# Antibody mutations at the surface of a cyanobacterial HMA domain

The surface covered by the binder runs along one helix, through the loop that follows it, and onto neighbouring β-strands. It belongs to an HMA domain-containing protein from unclassified Cyanobacteriota, possibly a single domain of a longer chain. The binder is an antibody Fv. Every structure and binding outcome described here is computed, and none has been measured.

Target sequence: MQTSQLPVSGMRCSGCESRLSQVLTQLEGVFRVEADHQSGQVRIVFDETRASPATIRTAIAQAGYEVAA

Starting Fv: VH: QVQLVESGGGLVQPGGSLRLSCAASGFTVSSYIMSWVRQAPGKGLEWVSAIQQYSGRTYYADSVKGRFTISRDNSKNTLYLQMNSLRAEDTAVYYCARAGGGWRLWGSLDVWGQGTLVTVSS VL: QSALTQPASVSGSPGQSITISCTGTSSDVRLSDSVSWYQQHPGKAPKLMIYGVSKRPSGVSNRFSGSKSGNTASLTISGLQAGDEADYYCSSEGDNPLIIVFGTGTKVEIK

Here is the predicted structure of the unmutated complex.
Amino acid sequence: MQTSQLPVSGMRCSGCESRLSQVLTQLEGVFRVEADHQSGQVRIVFDETRASPATIRTAIAQAGYEVAA
Amino acid sequence: QVQLVESGGGLVQPGGSLRLSCAASGFTVSSYIMSWVRQAPGKGLEWVSAIQQYSGRTYYADSVKGRFTISRDNSKNTLYLQMNSLRAEDTAVYYCARAGGGWRLWGSLDVWGQGTLVTVSS
Amino acid sequence: QSALTQPASVSGSPGQSITISCTGTSSDVRLSDSVSWYQQHPGKAPKLMIYGVSKRPSGVSNRFSGSKSGNTASLTISGLQAGDEADYYCSSEGDNPLIIVFGTGTKVEIK
Repeated sequence: MQTSQLPVSGMRCSGCESRLSQVLTQLEGVFRVEADHQSGQVRIVFDETRASPATIRTAIAQAGYEVAA
Repeated sequence: QVQLVESGGGLVQPGGSLRLSCAASGFTVSSYIMSWVRQAPGKGLEWVSAIQQYSGRTYYADSVKGRFTISRDNSKNTLYLQMNSLRAEDTAVYYCARAGGGWRLWGSLDVWGQGTLVTVSS
Repeated sequence: QSALTQPASVSGSPGQSITISCTGTSSDVRLSDSVSWYQQHPGKAPKLMIYGVSKRPSGVSNRFSGSKSGNTASLTISGLQAGDEADYYCSSEGDNPLIIVFGTGTKVEIK
């Protein structure tokens, strides 16, 4: 079980937070998502044996947001 | 005003069934991890079941697995617990609760209903 | 699933401080940063007092503080008042974050 906090740009409102949370919780092994558009931070609790950090980053990008380096 | 209200408790014989409801107001049920927690008379708190936000994946305590089913109806903003094959040891006050959404609130239940009593007795 | 171990009761006088312990099983319990504490008055639902080991929800008095050392978490109540007389439960995550393991409960008595 792992917790990651990622800087994510492109979230402009609470609707973006909900959409990103919905996308990420559909991934198997992702248990909790907290997104905050004001700080641009996304916290994810996931099972690293079922969901990889790369899969999570790809899902964020496919949802139309950008994970900052 | 965030609120949870349980209903559906009552007296039932062993082997019987009962469906509990938990009506939520002030927030959207599908956006949070929702849980059932029970407390036998004079005893401590016992986690029973949870449903994951959005995906709807469900999790159960071993003591109820195969007998209880958690579900939600998003159009009614309501959480349910279907209890089948009830046993005397299922006698308890049943609470529904919402998991908090802040950092390090994982596993923390920040909103609780007042509970509904289920009595399983001959 | 094993409950977290708490003392059955703790007592103190008005104005004093008390501490309630919450201990996992010996070698394997992961009291992580998910430890929470709940207050329950008779006939009432539990109320979240502490989350994330040491954080207070809005509206909870700073007389309530939490800490963790090794496999033991502690709730300290300073400036005891009559309204603090209640049952207190700790909790931690189980095998995944949606599973909750509660402590055995502690009755706080004001003498």

The prefixes H: and L: mark the heavy and light chains, each numbered sequentially, and residues without a prefix belong to the target. Each candidate is compared with the baseline, the best design so far. The starting Fv has no reliably predicted position on the target.

## 1. H:Ile33→Tyr

H:Ile33, in CDR-H1, has no assignable contacts. Replacing it with a larger aromatic residue seems to do nothing to predicted binding. The pose remains uncertain, and the baseline stands.

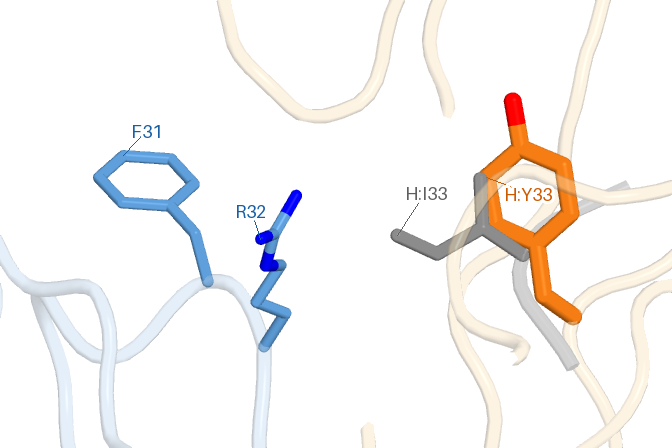
H:Ile33→Tyr near Phe31 and Arg32, with the old side chain gray, the new one orange and target residues blue. Each close-up shows one of several predicted models, with close polar atoms joined by dashes; the discussion ignores those that don't recur across predictions.

## 2. H:Gln53→Trp

This mutation puts a bulky ring in place of a CDR-H2 amide whose partners are unknown. The variant is expected to lose affinity and is set aside. Without a dependable pose, the cause is unclear.

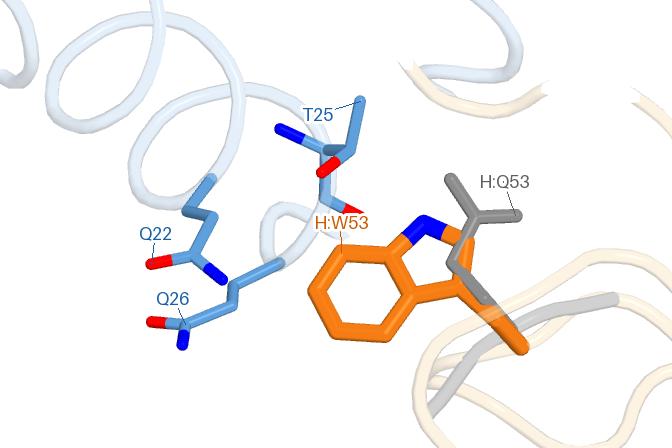
H:Gln53→Trp near Gln22, Thr25 and Gln26, with the old binder superposed on the new pose.

## 3. H:Gly100→Arg

A long, positive side chain is added at H:Gly100, a CDR-H3 residue with no established contacts. Predicted recognition is poorer, so glycine stays. The loop may need its flexibility here, but no reliable structure supports that idea.

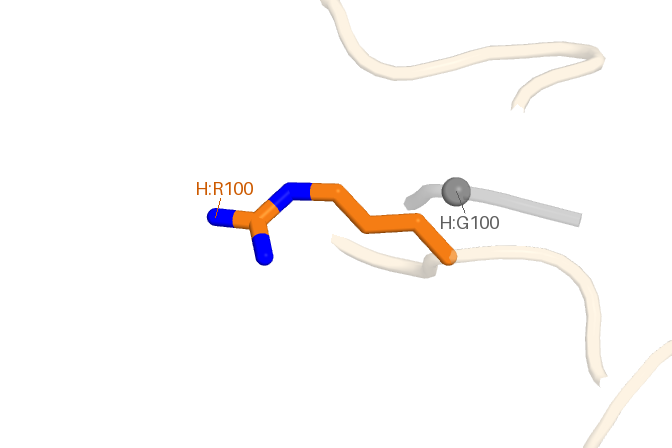
H:Gly100→Arg, with no target residue near enough to draw.

## 4. H:Trp103→Tyr

H:Trp103, also in CDR-H3 and also without defined partners, gives way to a smaller ring. Compared with the baseline, this is predicted to reduce affinity. Tryptophan is retained, although the unresolved pose offers no explanation.

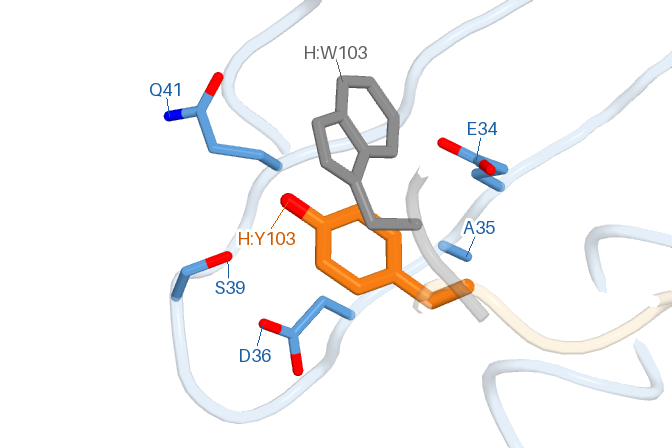
H:Trp103→Tyr near Glu34, Ala35 and Asp36, with the old binder superposed on the new pose.

## 5. H:Arg57→His

Histidine shortens this CDR-H2 side chain, as yet unplaced on the target, and removes most of its charge. The mutation leaves the Fv a weaker predicted binder and is dropped. No trustworthy contacts emerge to show why.

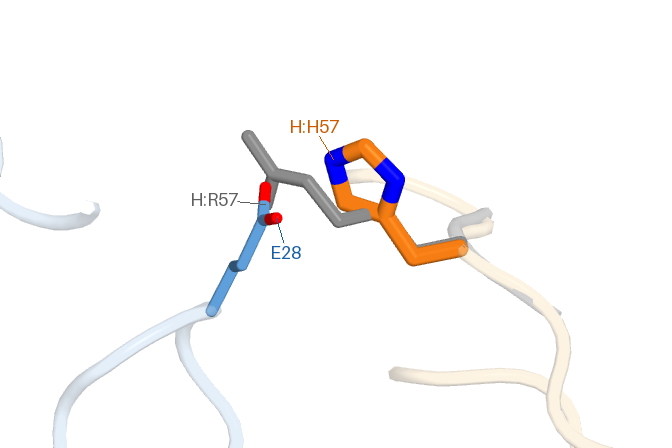
H:Arg57→His near Glu28, with the old binder superposed on the new pose.

## 6. H:Tyr54→Arg

A CDR-H2 ring with no known contacts is exchanged for a flexible cation. The change seems to hurt predicted binding, and tyrosine remains. The docking is still too uncertain to interpret.

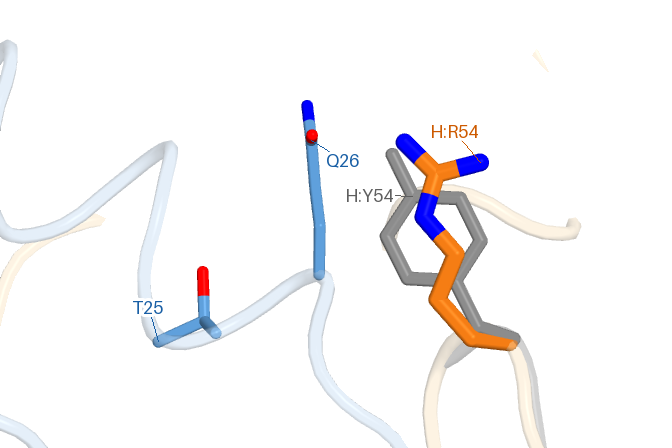
H:Tyr54→Arg near Thr25 and Gln26, with the old binder superposed on the new pose.

## 7. H:Gly102→Arg

Arginine replaces a CDR-H3 glycine that has no identifiable partner. The variant is expected to gain affinity and becomes the baseline. The Fv now adopts a credible pose, in which H:Arg102 grazes Glu34. There is no salt bridge, so the gain may reflect looser electrostatic attraction or a less flexible loop.

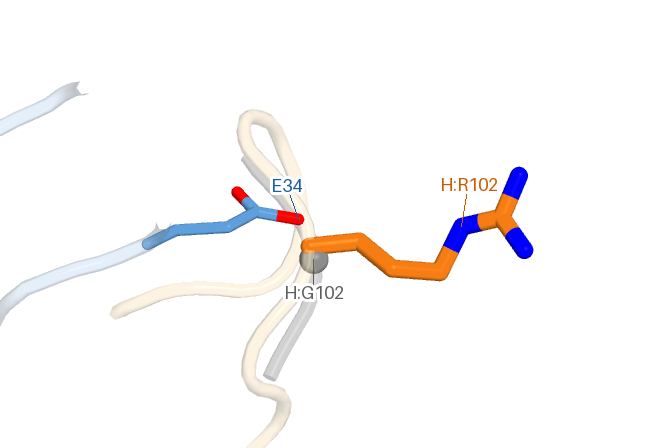
H:Gly102→Arg beside Glu34.

## 8. H:Arg102 baseline with L:Leu98→Ala

L:Leu98, in CDR-L3, rests against Phe31 and is here trimmed to a methyl group. Predicted recognition is much poorer, and leucine is kept. The pose becomes unreliable, probably because alanine is too short to shield the hydrophobic ring.

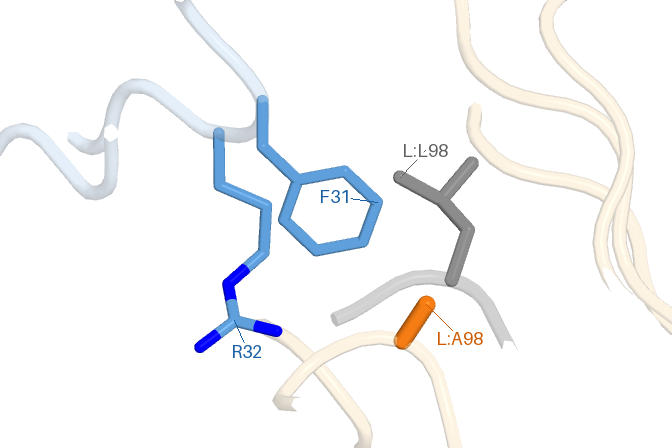
L:Leu98→Ala beside Phe31 and Arg32.

## 9. H:Gln52→Ser

H:Gln52, in CDR-H2, hydrogen-bonds to the backbone of Val30 and Phe31 and lies against Phe31. Serine, compared with the baseline, is predicted to reduce affinity and is rejected. The defined pose is lost. Although polar, serine presumably cannot reach the backbone groups that glutamine engages.

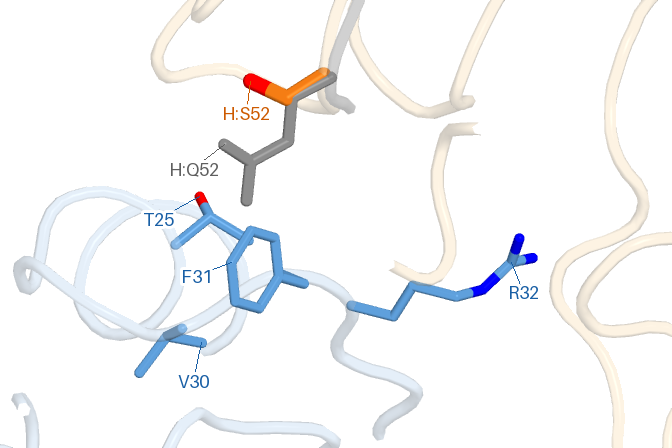
H:Gln52→Ser near Thr25, Val30, Phe31 and Arg32.

## 10. H:Gly101→Lys

H:Gly101, in CDR-H3, makes only marginal contact with Glu34. Lysine leaves the Fv a stronger predicted binder and joins H:Arg102 in the baseline. Its contact with Glu34 is equally marginal, so direct interactions do not explain the gain. Extra positive charge near the glutamate may contribute.

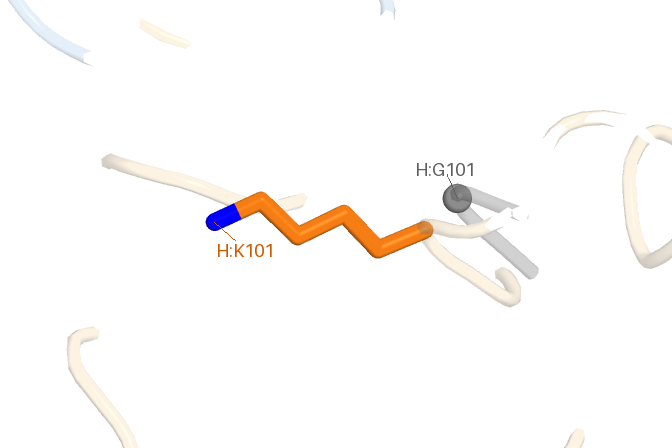
H:Gly101→Lys, with no target residue near enough to draw.

## 11. H:Tyr54→Arg

This mutation recurs in a baseline where H:Tyr54 lies against Ser21 and Gln22 on the helix. It seems to hurt predicted binding severely and is again discarded. No dependable pose survives. Both results fit a preference for the flat ring over a mobile, charged chain.

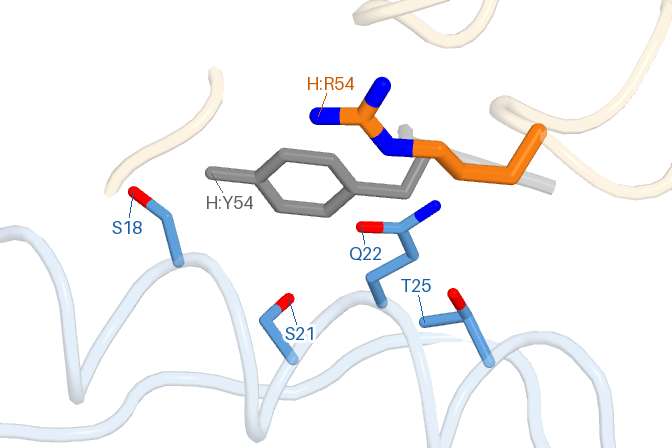
H:Tyr54→Arg beside Ser18, Ser21, Gln22 and Thr25.

## 12. H:Trp106→Thr

H:Trp106, in CDR-H3, spreads across Arg32, Val33, Glu34, Arg43 and Val45 on the strands. The threonine variant is expected to lose a great deal of affinity and is not kept. Its placement is uncertain, probably because a small side chain cannot cover the surface that the indole spans.

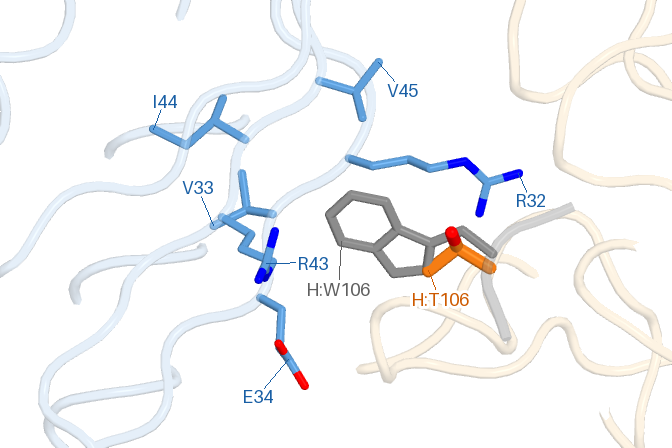
H:Trp106→Thr over Arg32, Val33, Glu34, Arg43 and Val45, with the variant superposed on the earlier pose.

## 13. H:Ala99→Asp

H:Ala99, near the base of CDR-H3, only brushes Arg32. With aspartate, predicted recognition is much better, and the candidate becomes the baseline. H:Asp99 forms a salt bridge with Arg32, which appears to far outweigh the loss of packing between L:Pro97 and the same arginine.

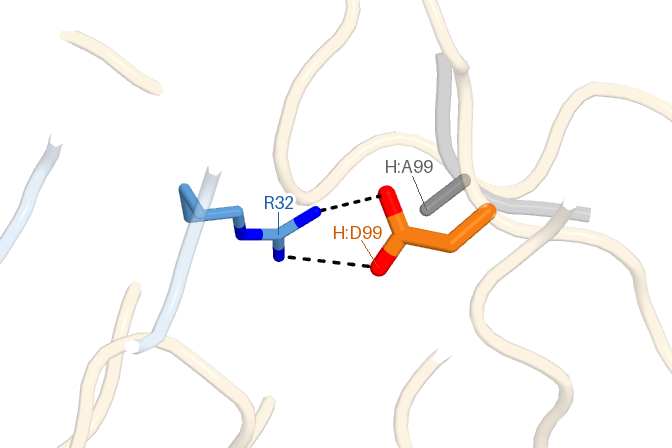
H:Ala99→Asp beside Arg32.

## 14. H:Arg102→Lys

H:Arg102, at the fringe of Glu34, is exchanged for another cation. Compared with the baseline, lysine is predicted to preserve affinity, so arginine stays. Lysine touches Glu34 just as lightly, while H:Ser55 loses its packing against Gln26. The guanidinium group itself is apparently dispensable.

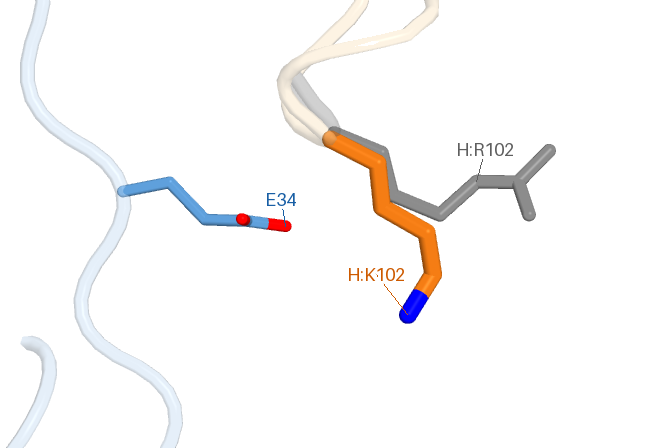
H:Arg102→Lys beside Glu34.

## 15. H:Gly107→Trp

H:Gly107, in CDR-H3, scarcely reaches Arg32. Tryptophan leaves the Fv about as good a predicted binder and is not adopted. The ring packs against Arg32, but L:Asn96 loses its packing on Phe31, and the two effects may cancel.

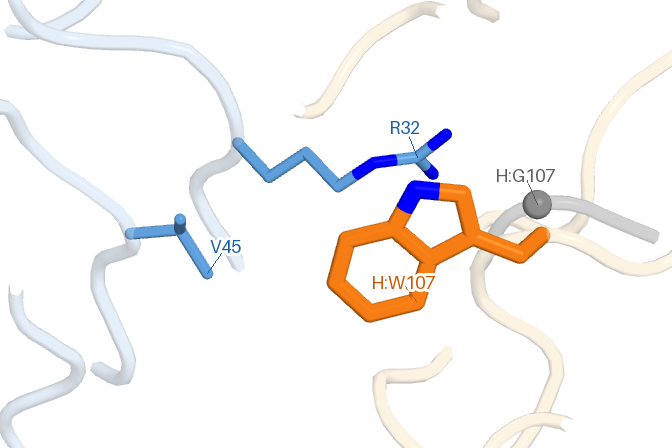
H:Gly107→Trp near Arg32 and Val45.

## 16. H:Asp99→Gln

A longer, neutral amide replaces the aspartate that forms the salt bridge with Arg32. The change seems to hurt predicted binding greatly, and aspartate is retained. H:Gln99 still hydrogen-bonds to Arg32, and H:Gln52 gains packing on Phe31, yet these do not compensate. Taken with the alanine result, this suggests that negative charge is what matters here.

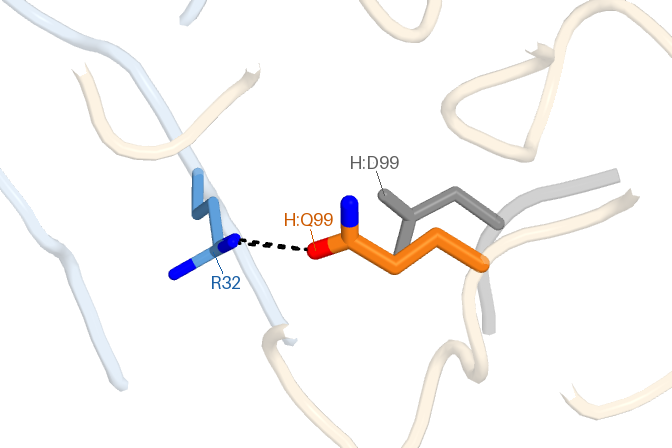
H:Asp99→Gln beside Arg32.

## The best design and what the target favors

The best design is candidate 13, carrying H:Ala99→Asp, H:Gly101→Lys and H:Gly102→Arg. It has a confidently modelled interface and is predicted to bind far better than the starting Fv.

Final Fv: VH: QVQLVESGGGLVQPGGSLRLSCAASGFTVSSYIMSWVRQAPGKGLEWVSAIQQYSGRTYYADSVKGRFTISRDNSKNTLYLQMNSLRAEDTAVYYCARDGKRWRLWGSLDVWGQGTLVTVSS VL: QSALTQPASVSGSPGQSITISCTGTSSDVRLSDSVSWYQQHPGKAPKLMIYGVSKRPSGVSNRFSGSKSGNTASLTISGLQAGDEADYYCSSEGDNPLIIVFGTGTKVEIK

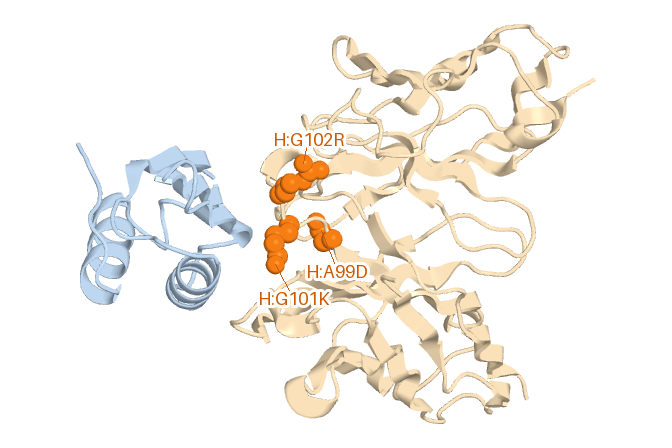
The final complex, with the target pale blue, the binder pale orange and side chains that differ from the start as orange spheres.

On the strands, the predictions favor an acidic residue at H:99 to pair with Arg32 and a broad aromatic residue at H:106. H:Trp103 adds packing against Glu34 and Arg43 and a backbone hydrogen bond to Glu34. Nearby, lysine at H:101 and either arginine or lysine at H:102 are preferred to glycine, despite making little direct contact.

Around Phe31, they favor a sizeable hydrophobic side chain at L:98, accompanied by H:Tyr59, L:Asn96 and L:Pro97. H:52 calls for a polar side chain long enough to reach the target backbone. Along the helix, they favor tyrosine at H:54 and the retention of H:Gln53, which lies against Thr25, and H:Arg57, which hydrogen-bonds to the backbone of Thr25 and Gln26.

The predictions argue against shrinking H:52, H:103, H:106 or L:98, neutralizing H:99, and placing arginine at H:54 or H:100. Added bulk brings no predicted benefit at H:33 or H:107 and is unfavorable at H:53, although H:33, H:53, H:57, H:100 and H:103 are tested only before a reliable pose exists.